Mutating a minibinder against bacterial carbonic anhydrase

Target, a bacterial carbonic anhydrase: MEKLIRGIHEFQSTHFGSQRELFERLAGGQKPDALFITCSDSRIDPSLLTQTKPGELFILRNAGNIVPPYGAANGGEGATIEYAVRALGIRDIIICGHTHCGAMQGLLSPEALEELPAVRNWLTHADATQSIVRERYRDETGEDLLTDTVKENVLVQLENLRTHPSVAAALSQGKLNLHGWVYRFETGDVFAFEPEQKRFTVLSHPGATPPDAVATSKIPTI

Starting binder: MDERRRRKYGVVLALFFRLARYYGIKSEEEKREFLRKILEKFGLFPPEEREEIADEIWERYIR

All structures and binding outcomes here are computer predictions, not measurements.

1. Q: What happens if the binder's arginine 6 goes to leucine, valine 11 to serine, arginine 21 to lysine and tyrosine 22 to threonine? On the target, Arg6 touches Ala72, Val11 meets Asp127 and Ala128, Arg21 forms a salt bridge with Glu159, and Tyr22 grazes Lys198.

A: Computed binding goes down sharply. The mutant has no reliable placement, and no single mutation can be blamed.

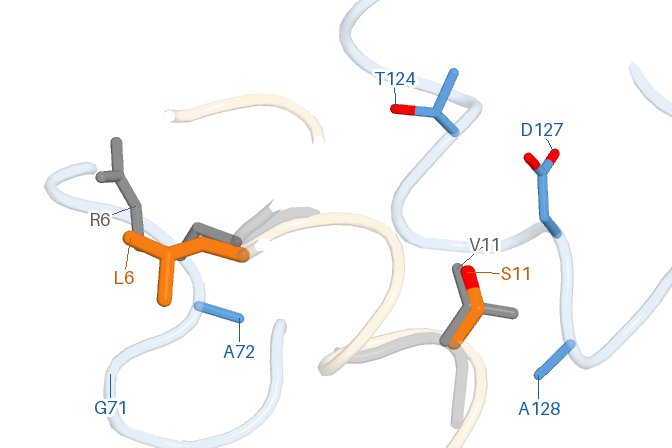
Valine 11 to serine and arginine 6 to leucine, overlaid on the earlier pose, with old side chains gray, new ones orange and target residues, including Ala72 and Asp127, blue. In every panel, a dashed line is a polar contact in that particular model; the discussion ignores those that don't recur across predictions.

2. Q: And phenylalanine 17 to tyrosine, alone? This first-helix ring rests against the target's Thr163.

A: Predicted binding is greatly reduced, and docking becomes uncertain. The added hydroxyl may be poorly accommodated here.

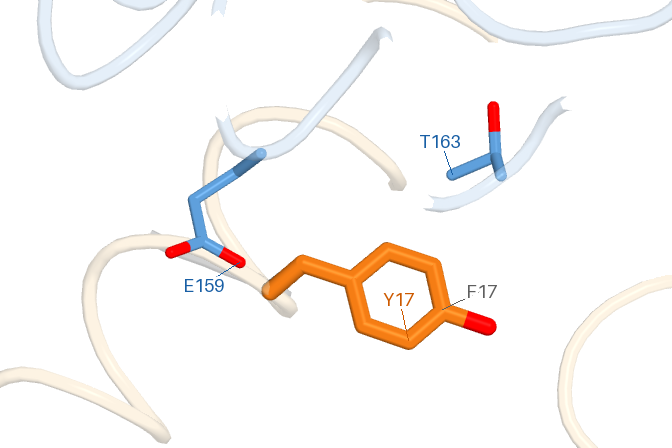
Phenylalanine 17 to tyrosine, overlaid near target Glu159 and Thr163.

3. Q: What about arginine 7 to phenylalanine, alanine 14 to valine, arginine 21 to histidine and phenylalanine 42 to glutamate? Arg7 hydrogen-bonds to target Asn121, Thr124 and His125, Ala14 brushes Ala128, Arg21 pairs with Glu159, and second-helix Phe42 lies against Ser131 and Glu135.

A: The set is predicted to weaken binding severely, leaving no dependable pose. Placing a negative charge near Glu135 is one possible cost.

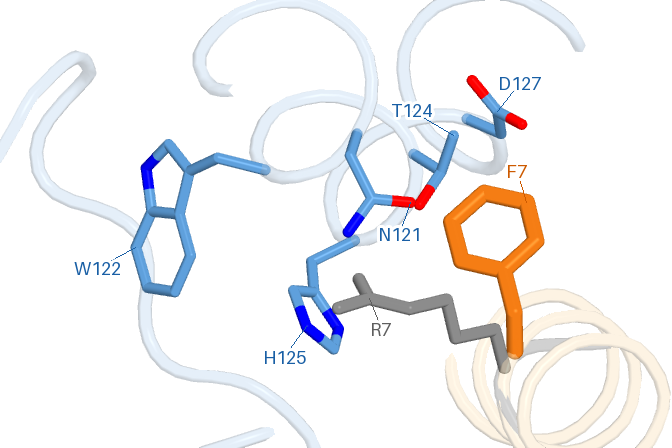
Arginine 7 to phenylalanine, overlaid near target Asn121, Thr124 and His125.

4. Q: Does phenylalanine 17 to lysine, replacing the ring beside target Thr163 with a flexible cation, fare differently?

A: No, this too is expected to be a much weaker binder, with no settled position. The plain hydrophobic ring may matter more than its modest target contact suggests.

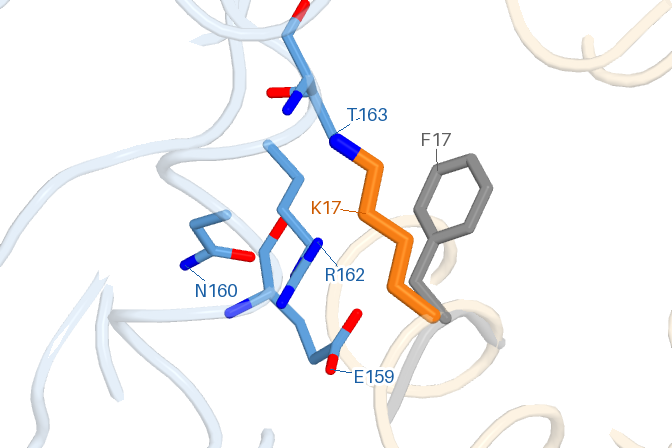
Phenylalanine 17 to lysine, overlaid near target Glu159, Arg162 and Thr163.

5. Q: What does tyrosine 22 to glutamate do? The first-helix tyrosine only skims the target's Lys198.

A: Computed binding goes up sharply, and this becomes the working design. Glu22 forms a salt bridge with target Arg136 and a backbone hydrogen bond with Lys198. The binder shifts, giving up Arg6's contact with Ala72 and Arg7's bonds to Asn121 and His125. An acid between basic target residues probably more than repays those losses.

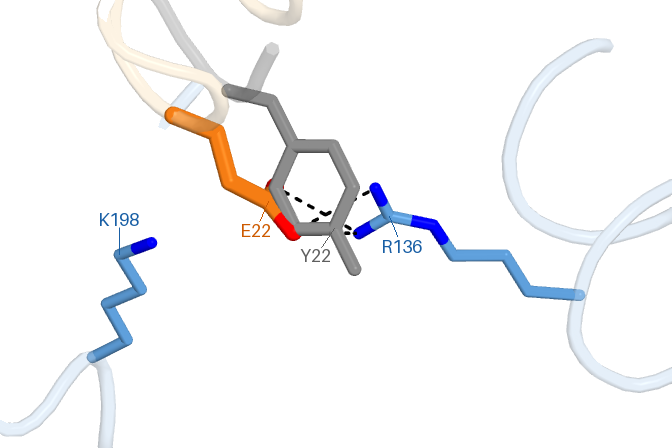
Tyrosine 22 to glutamate, with target Arg136 and Lys198.

6. Q: Suppose we now change phenylalanine 17 to aspartate, leucine 19 to glutamine, arginine 21 to glutamate and lysine 41 to alanine? Phe17 and Arg21 meet target Glu159, Leu19 touches Ile132, and Lys41 pairs with Glu135.

A: Predicted binding is far below the working design's, with no trustworthy pose. Removing salt bridges while putting acids beside Glu159 is a plausible cause.

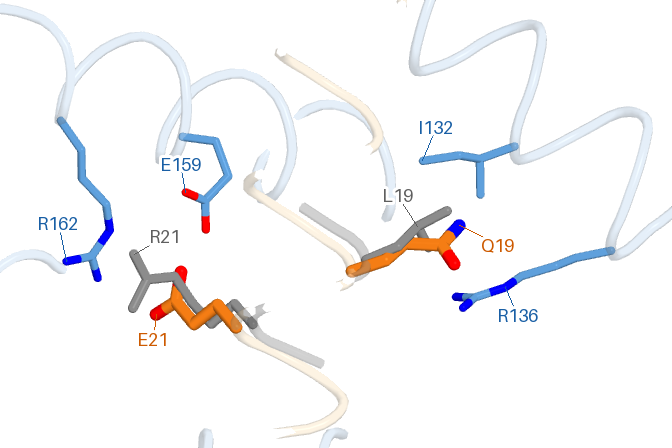
Arginine 21 to glutamate and leucine 19 to glutamine, overlaid near target Ile132 and Glu159.

7. Q: How about alanine 14 to asparagine, leucine 15 to asparagine, phenylalanine 17 to tyrosine and phenylalanine 42 to leucine? Ala14 lightly touches target Ala128 and Asn160, Leu15 covers Ala128, Ser131 and Ile132, Phe17 meets Glu159, and Phe42 meets Ser131.

A: Computed binding goes down steeply, and the complex is unresolved. Tyr17 was already costly alone, and polar amides may suit this largely nonpolar patch poorly.

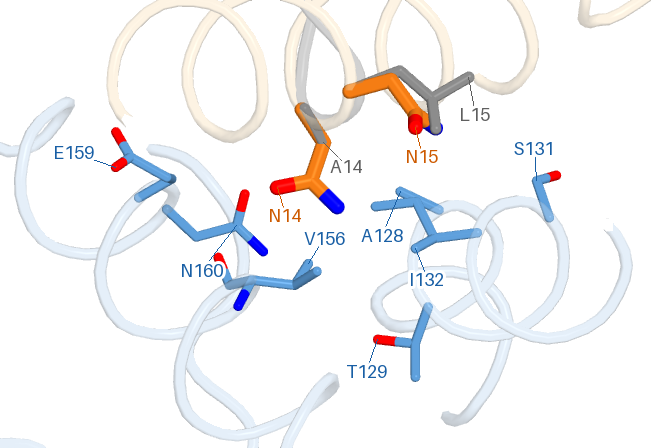
Leucine 15 and alanine 14 to asparagine, overlaid near target Ala128, Ile132 and Val156.

8. Q: What of valine 11 to asparagine, where the valine leans on target Asp127?

A: Predicted binding is essentially unchanged, so the working design stays. Asn11 hydrogen-bonds to Thr124's backbone and the binder's Arg6 and Arg7 gain bonds, but Leu15 loses target Ala128, and Arg18 loses Val156 and its packing against Glu159. Gains and losses seem to cancel.

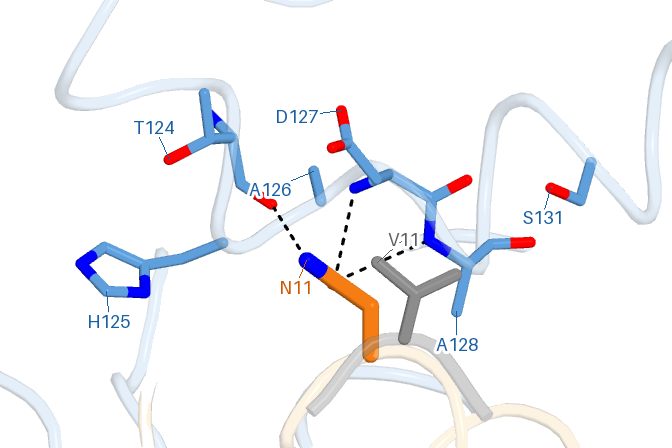
Valine 11 to asparagine, with target Thr124, Asp127 and Ser131.

9. Q: What follows from phenylalanine 17 to leucine, arginine 21 to tryptophan, lysine 41 to arginine and phenylalanine 42 to isoleucine? Phe17 and Arg21 contact target Glu159, Lys41 pairs with Glu135, and Phe42 touches Ser131.

A: This mutant is expected to be a far weaker binder and cannot be placed with confidence. Tryptophan cannot replace Arg21's salt bridge, though any of the mutations could contribute.

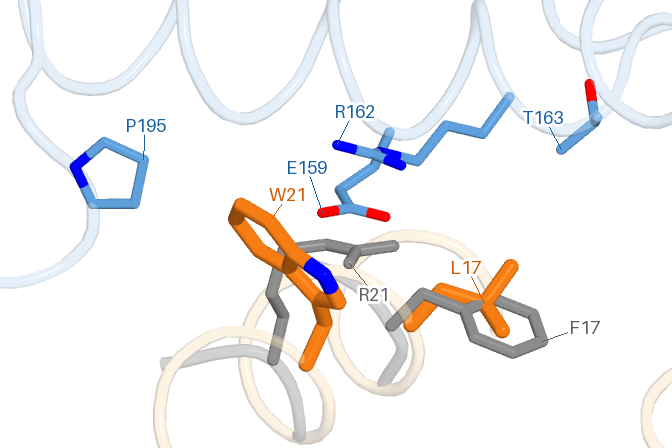
Arginine 21 to tryptophan and phenylalanine 17 to leucine, overlaid near target Glu159 and Arg162.

10. Q: And leucine 15 to tyrosine, phenylalanine 17 to leucine, arginine 21 to glutamate and tyrosine 23 to leucine? Leu15 sits against target Ala128, Ser131 and Ile132, Phe17 and Arg21 meet Glu159, and Tyr23 hydrogen-bonds to Arg136.

A: Together they are predicted to weaken binding greatly, and no clear pose emerges. Crowding at position 15, charge reversal and the missing Tyr23 hydroxyl are all candidates.

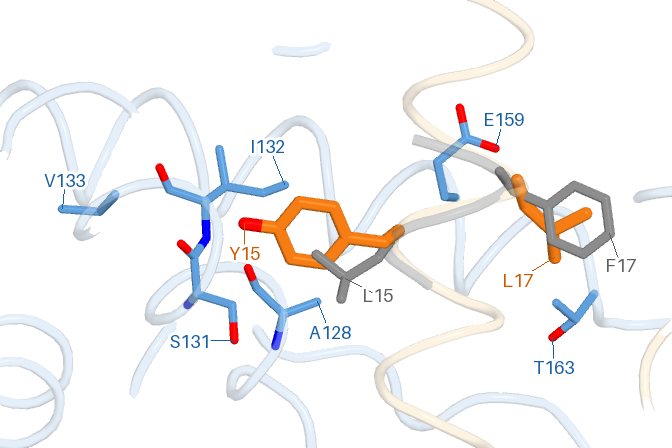
Leucine 15 to tyrosine and phenylalanine 17 to leucine, overlaid near target Ile132 and Glu159.

11. Q: What if valine 11 to asparagine joins leucine 15 to isoleucine, glutamate 33 to alanine and arginine 50 to tryptophan? Val11 touches target Asp127 and Leu15 spans Ala128, Ser131 and Ile132. The others, in the second and third helices, make no lasting target contact.

A: Predicted binding is improved, and all four mutations enter the working design. Asn11 hydrogen-bonds to Ser131 and Ala128's backbone, Ile15 keeps leucine's contacts, Phe42 reaches Ile132, and Glu22 settles against Lys198. Ala33 and Trp50 stay off the interface. Asn11 alone was neutral, so the gain presumably needs at least one of its companions.

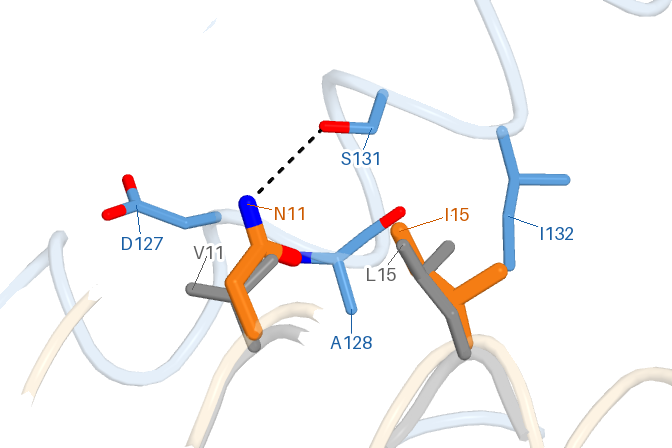
Leucine 15 to isoleucine and valine 11 to asparagine, with target Asp127, Ala128, Ser131 and Ile132.

12. Q: Does glycine 43 to proline matter, in a loop with no steady hold on the target?

A: Computed binding stays about level, and the proline is not kept. It makes no steady contact either. Asn11 trades its bond to target Ser131 for backbone bonds to Thr124 and Asp127, and some packing loosens. The loop apparently tolerates a stiffer residue.

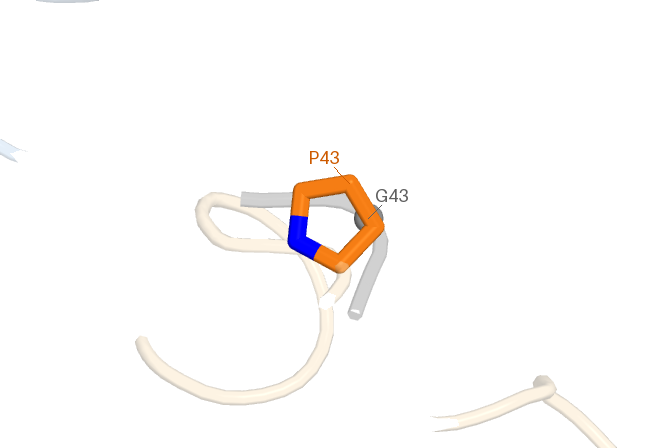
Glycine 43 to proline, with no target residue close enough to draw.

13. Q: What about isoleucine 15 to serine, phenylalanine 17 to asparagine, arginine 21 to aspartate and glutamate 22 to aspartate? Ile15 covers target Ala128, Ser131 and Ile132, Phe17 now just brushes Glu159, Arg21 pairs with Glu159, and Glu22 engages Arg136 and Lys198.

A: Computed binding goes down a long way as the binder shifts. Asn17 hydrogen-bonds to Glu159 and Asp22 still pairs with Arg136, but Ser15 makes only slight contact, and Arg21's salt bridge and the bond to Lys198 vanish. The shorter side chains probably cannot fill the same interface.

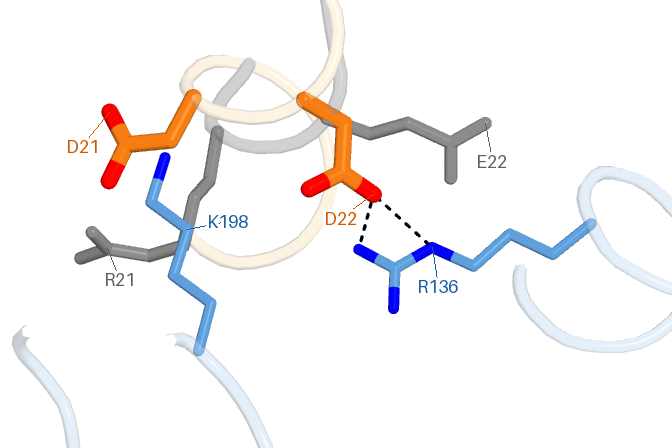
Glutamate 22 and arginine 21 to aspartate near target Arg136 and Lys198, with the old binder overlaid on the new pose.

14. Q: What does leucine 19 to valine do to a position resting on target Ile132?

A: It is predicted to weaken binding. Val19 loses Ile132 and only grazes Arg136, while Phe42 also leaves Ile132 and Tyr23 loses its bond to Arg136. Leucine's extra reach likely supports this whole cluster.

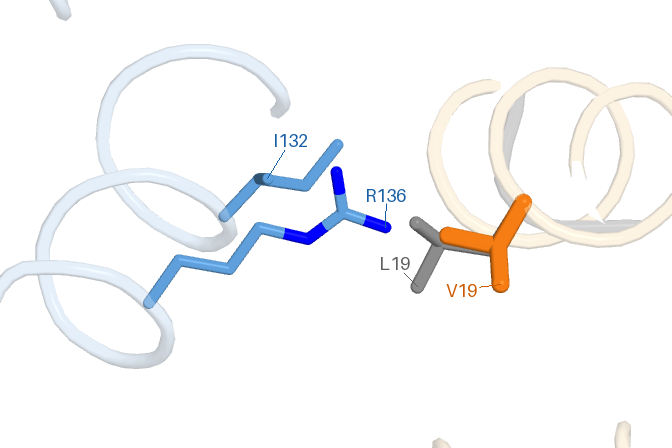
Leucine 19 to valine, with target Ile132 and Arg136.

15. Q: Suppose arginine 18 goes to leucine, arginine 21 to isoleucine, glutamate 22 to arginine and lysine 41 to alanine? These form salt bridges with target Glu152, Glu159, Arg136 and Glu135 respectively, and Arg18 also lies along Ile132, Leu155 and Val156.

A: Predicted binding is heavily reduced, and the pose moves. Leu18 preserves the nonpolar contacts, but the original salt bridges are gone. Arg22 pairs with Glu152 while sitting against the like-charged Arg136. Hydrophobic contact seems insufficient without matched charges.

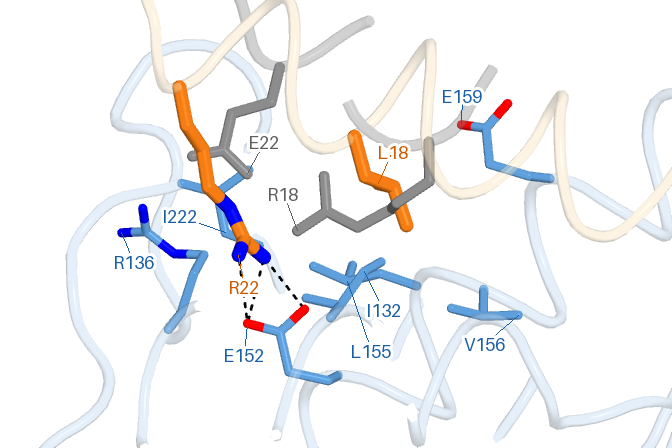
Arginine 18 to leucine and glutamate 22 to arginine, with target Ile132, Arg136 and Glu152.

16. Q: And arginine 7 to glutamine, now that the arginine only skims target Thr124?

A: Predicted binding is about the same, so Arg7 stays. Gln7 hydrogen-bonds to Thr124, but a bond at the interface's edge may do little more than replace one to water.

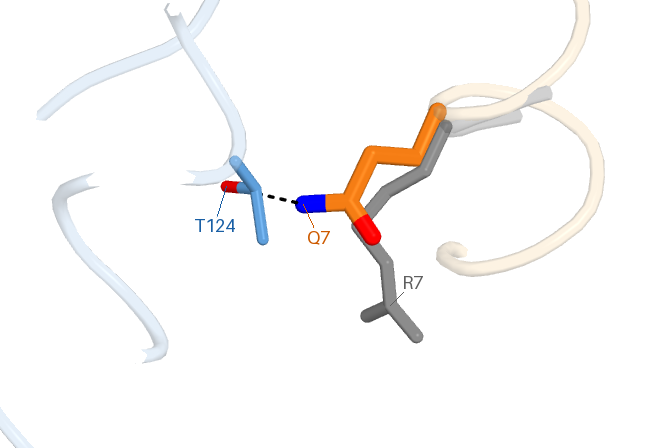
Arginine 7 to glutamine, with target Thr124.

17. Q: What comes of alanine 14 to methionine, arginine 18 to lysine, arginine 21 to aspartate and phenylalanine 42 to serine? Ala14 brushes target Ala128 and Asn160, the arginines pair with Glu152 and Glu159, and Phe42 covers Ser131, Ile132 and Glu135.

A: A much weaker binder is expected, with no credible pose. An acid facing Glu159 and the loss of Phe42's ring are plausible, unseparated causes.

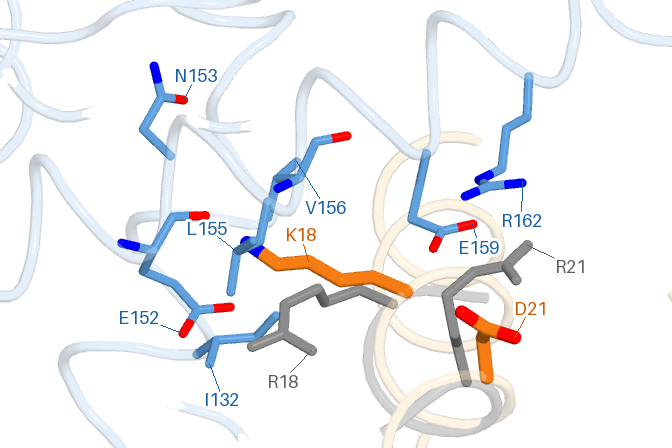
Arginine 18 to lysine and arginine 21 to aspartate, overlaid near target Glu152 and Glu159.

The best design is mutant 11, which carries Asn11, Ile15, Glu22, Ala33 and Trp50 and is predicted to bind far more strongly than the start.

Final binder: MDERRRRKYGNVLAIFFRLAREYGIKSEEEKRAFLRKILEKFGLFPPEEWEEIADEIWERYIR

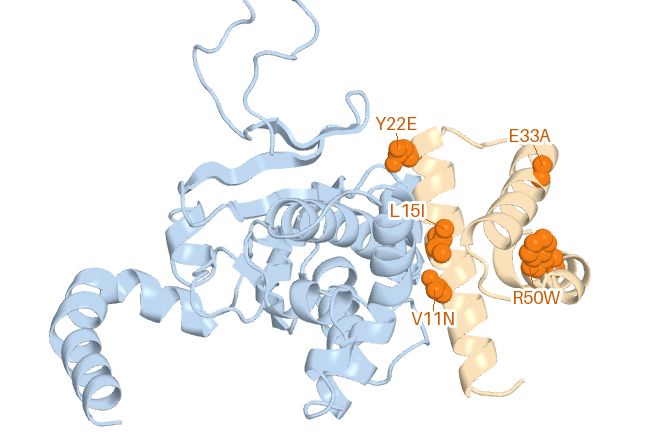
The final complex, with the target pale blue, the binder pale orange and the mutated side chains as orange spheres.

The predictions favor a hydrophobic center bordered by matched charges. The binder's Ile15, Leu19 and Phe42 gather around target Ile132, with leucine preferred to valine at 19. Glutamate at 22, facing target Arg136 and Lys198, is the clearest single gain, and Tyr23 also bonds to Arg136. The binder's Arg18, Arg21 and Lys41 answer target Glu152, Glu159 and Glu135, though they were only ever changed alongside other residues. Asparagine fits at 11, near target Ser131, without helping alone, and positions 7 and 43 tolerate the substitutions tried.

The predictions also favor keeping Phe17, although its light contact does not explain why. They argue against shortening the central hydrophobic side chains, removing salt bridges, or setting like charges against target Glu159 or Arg136.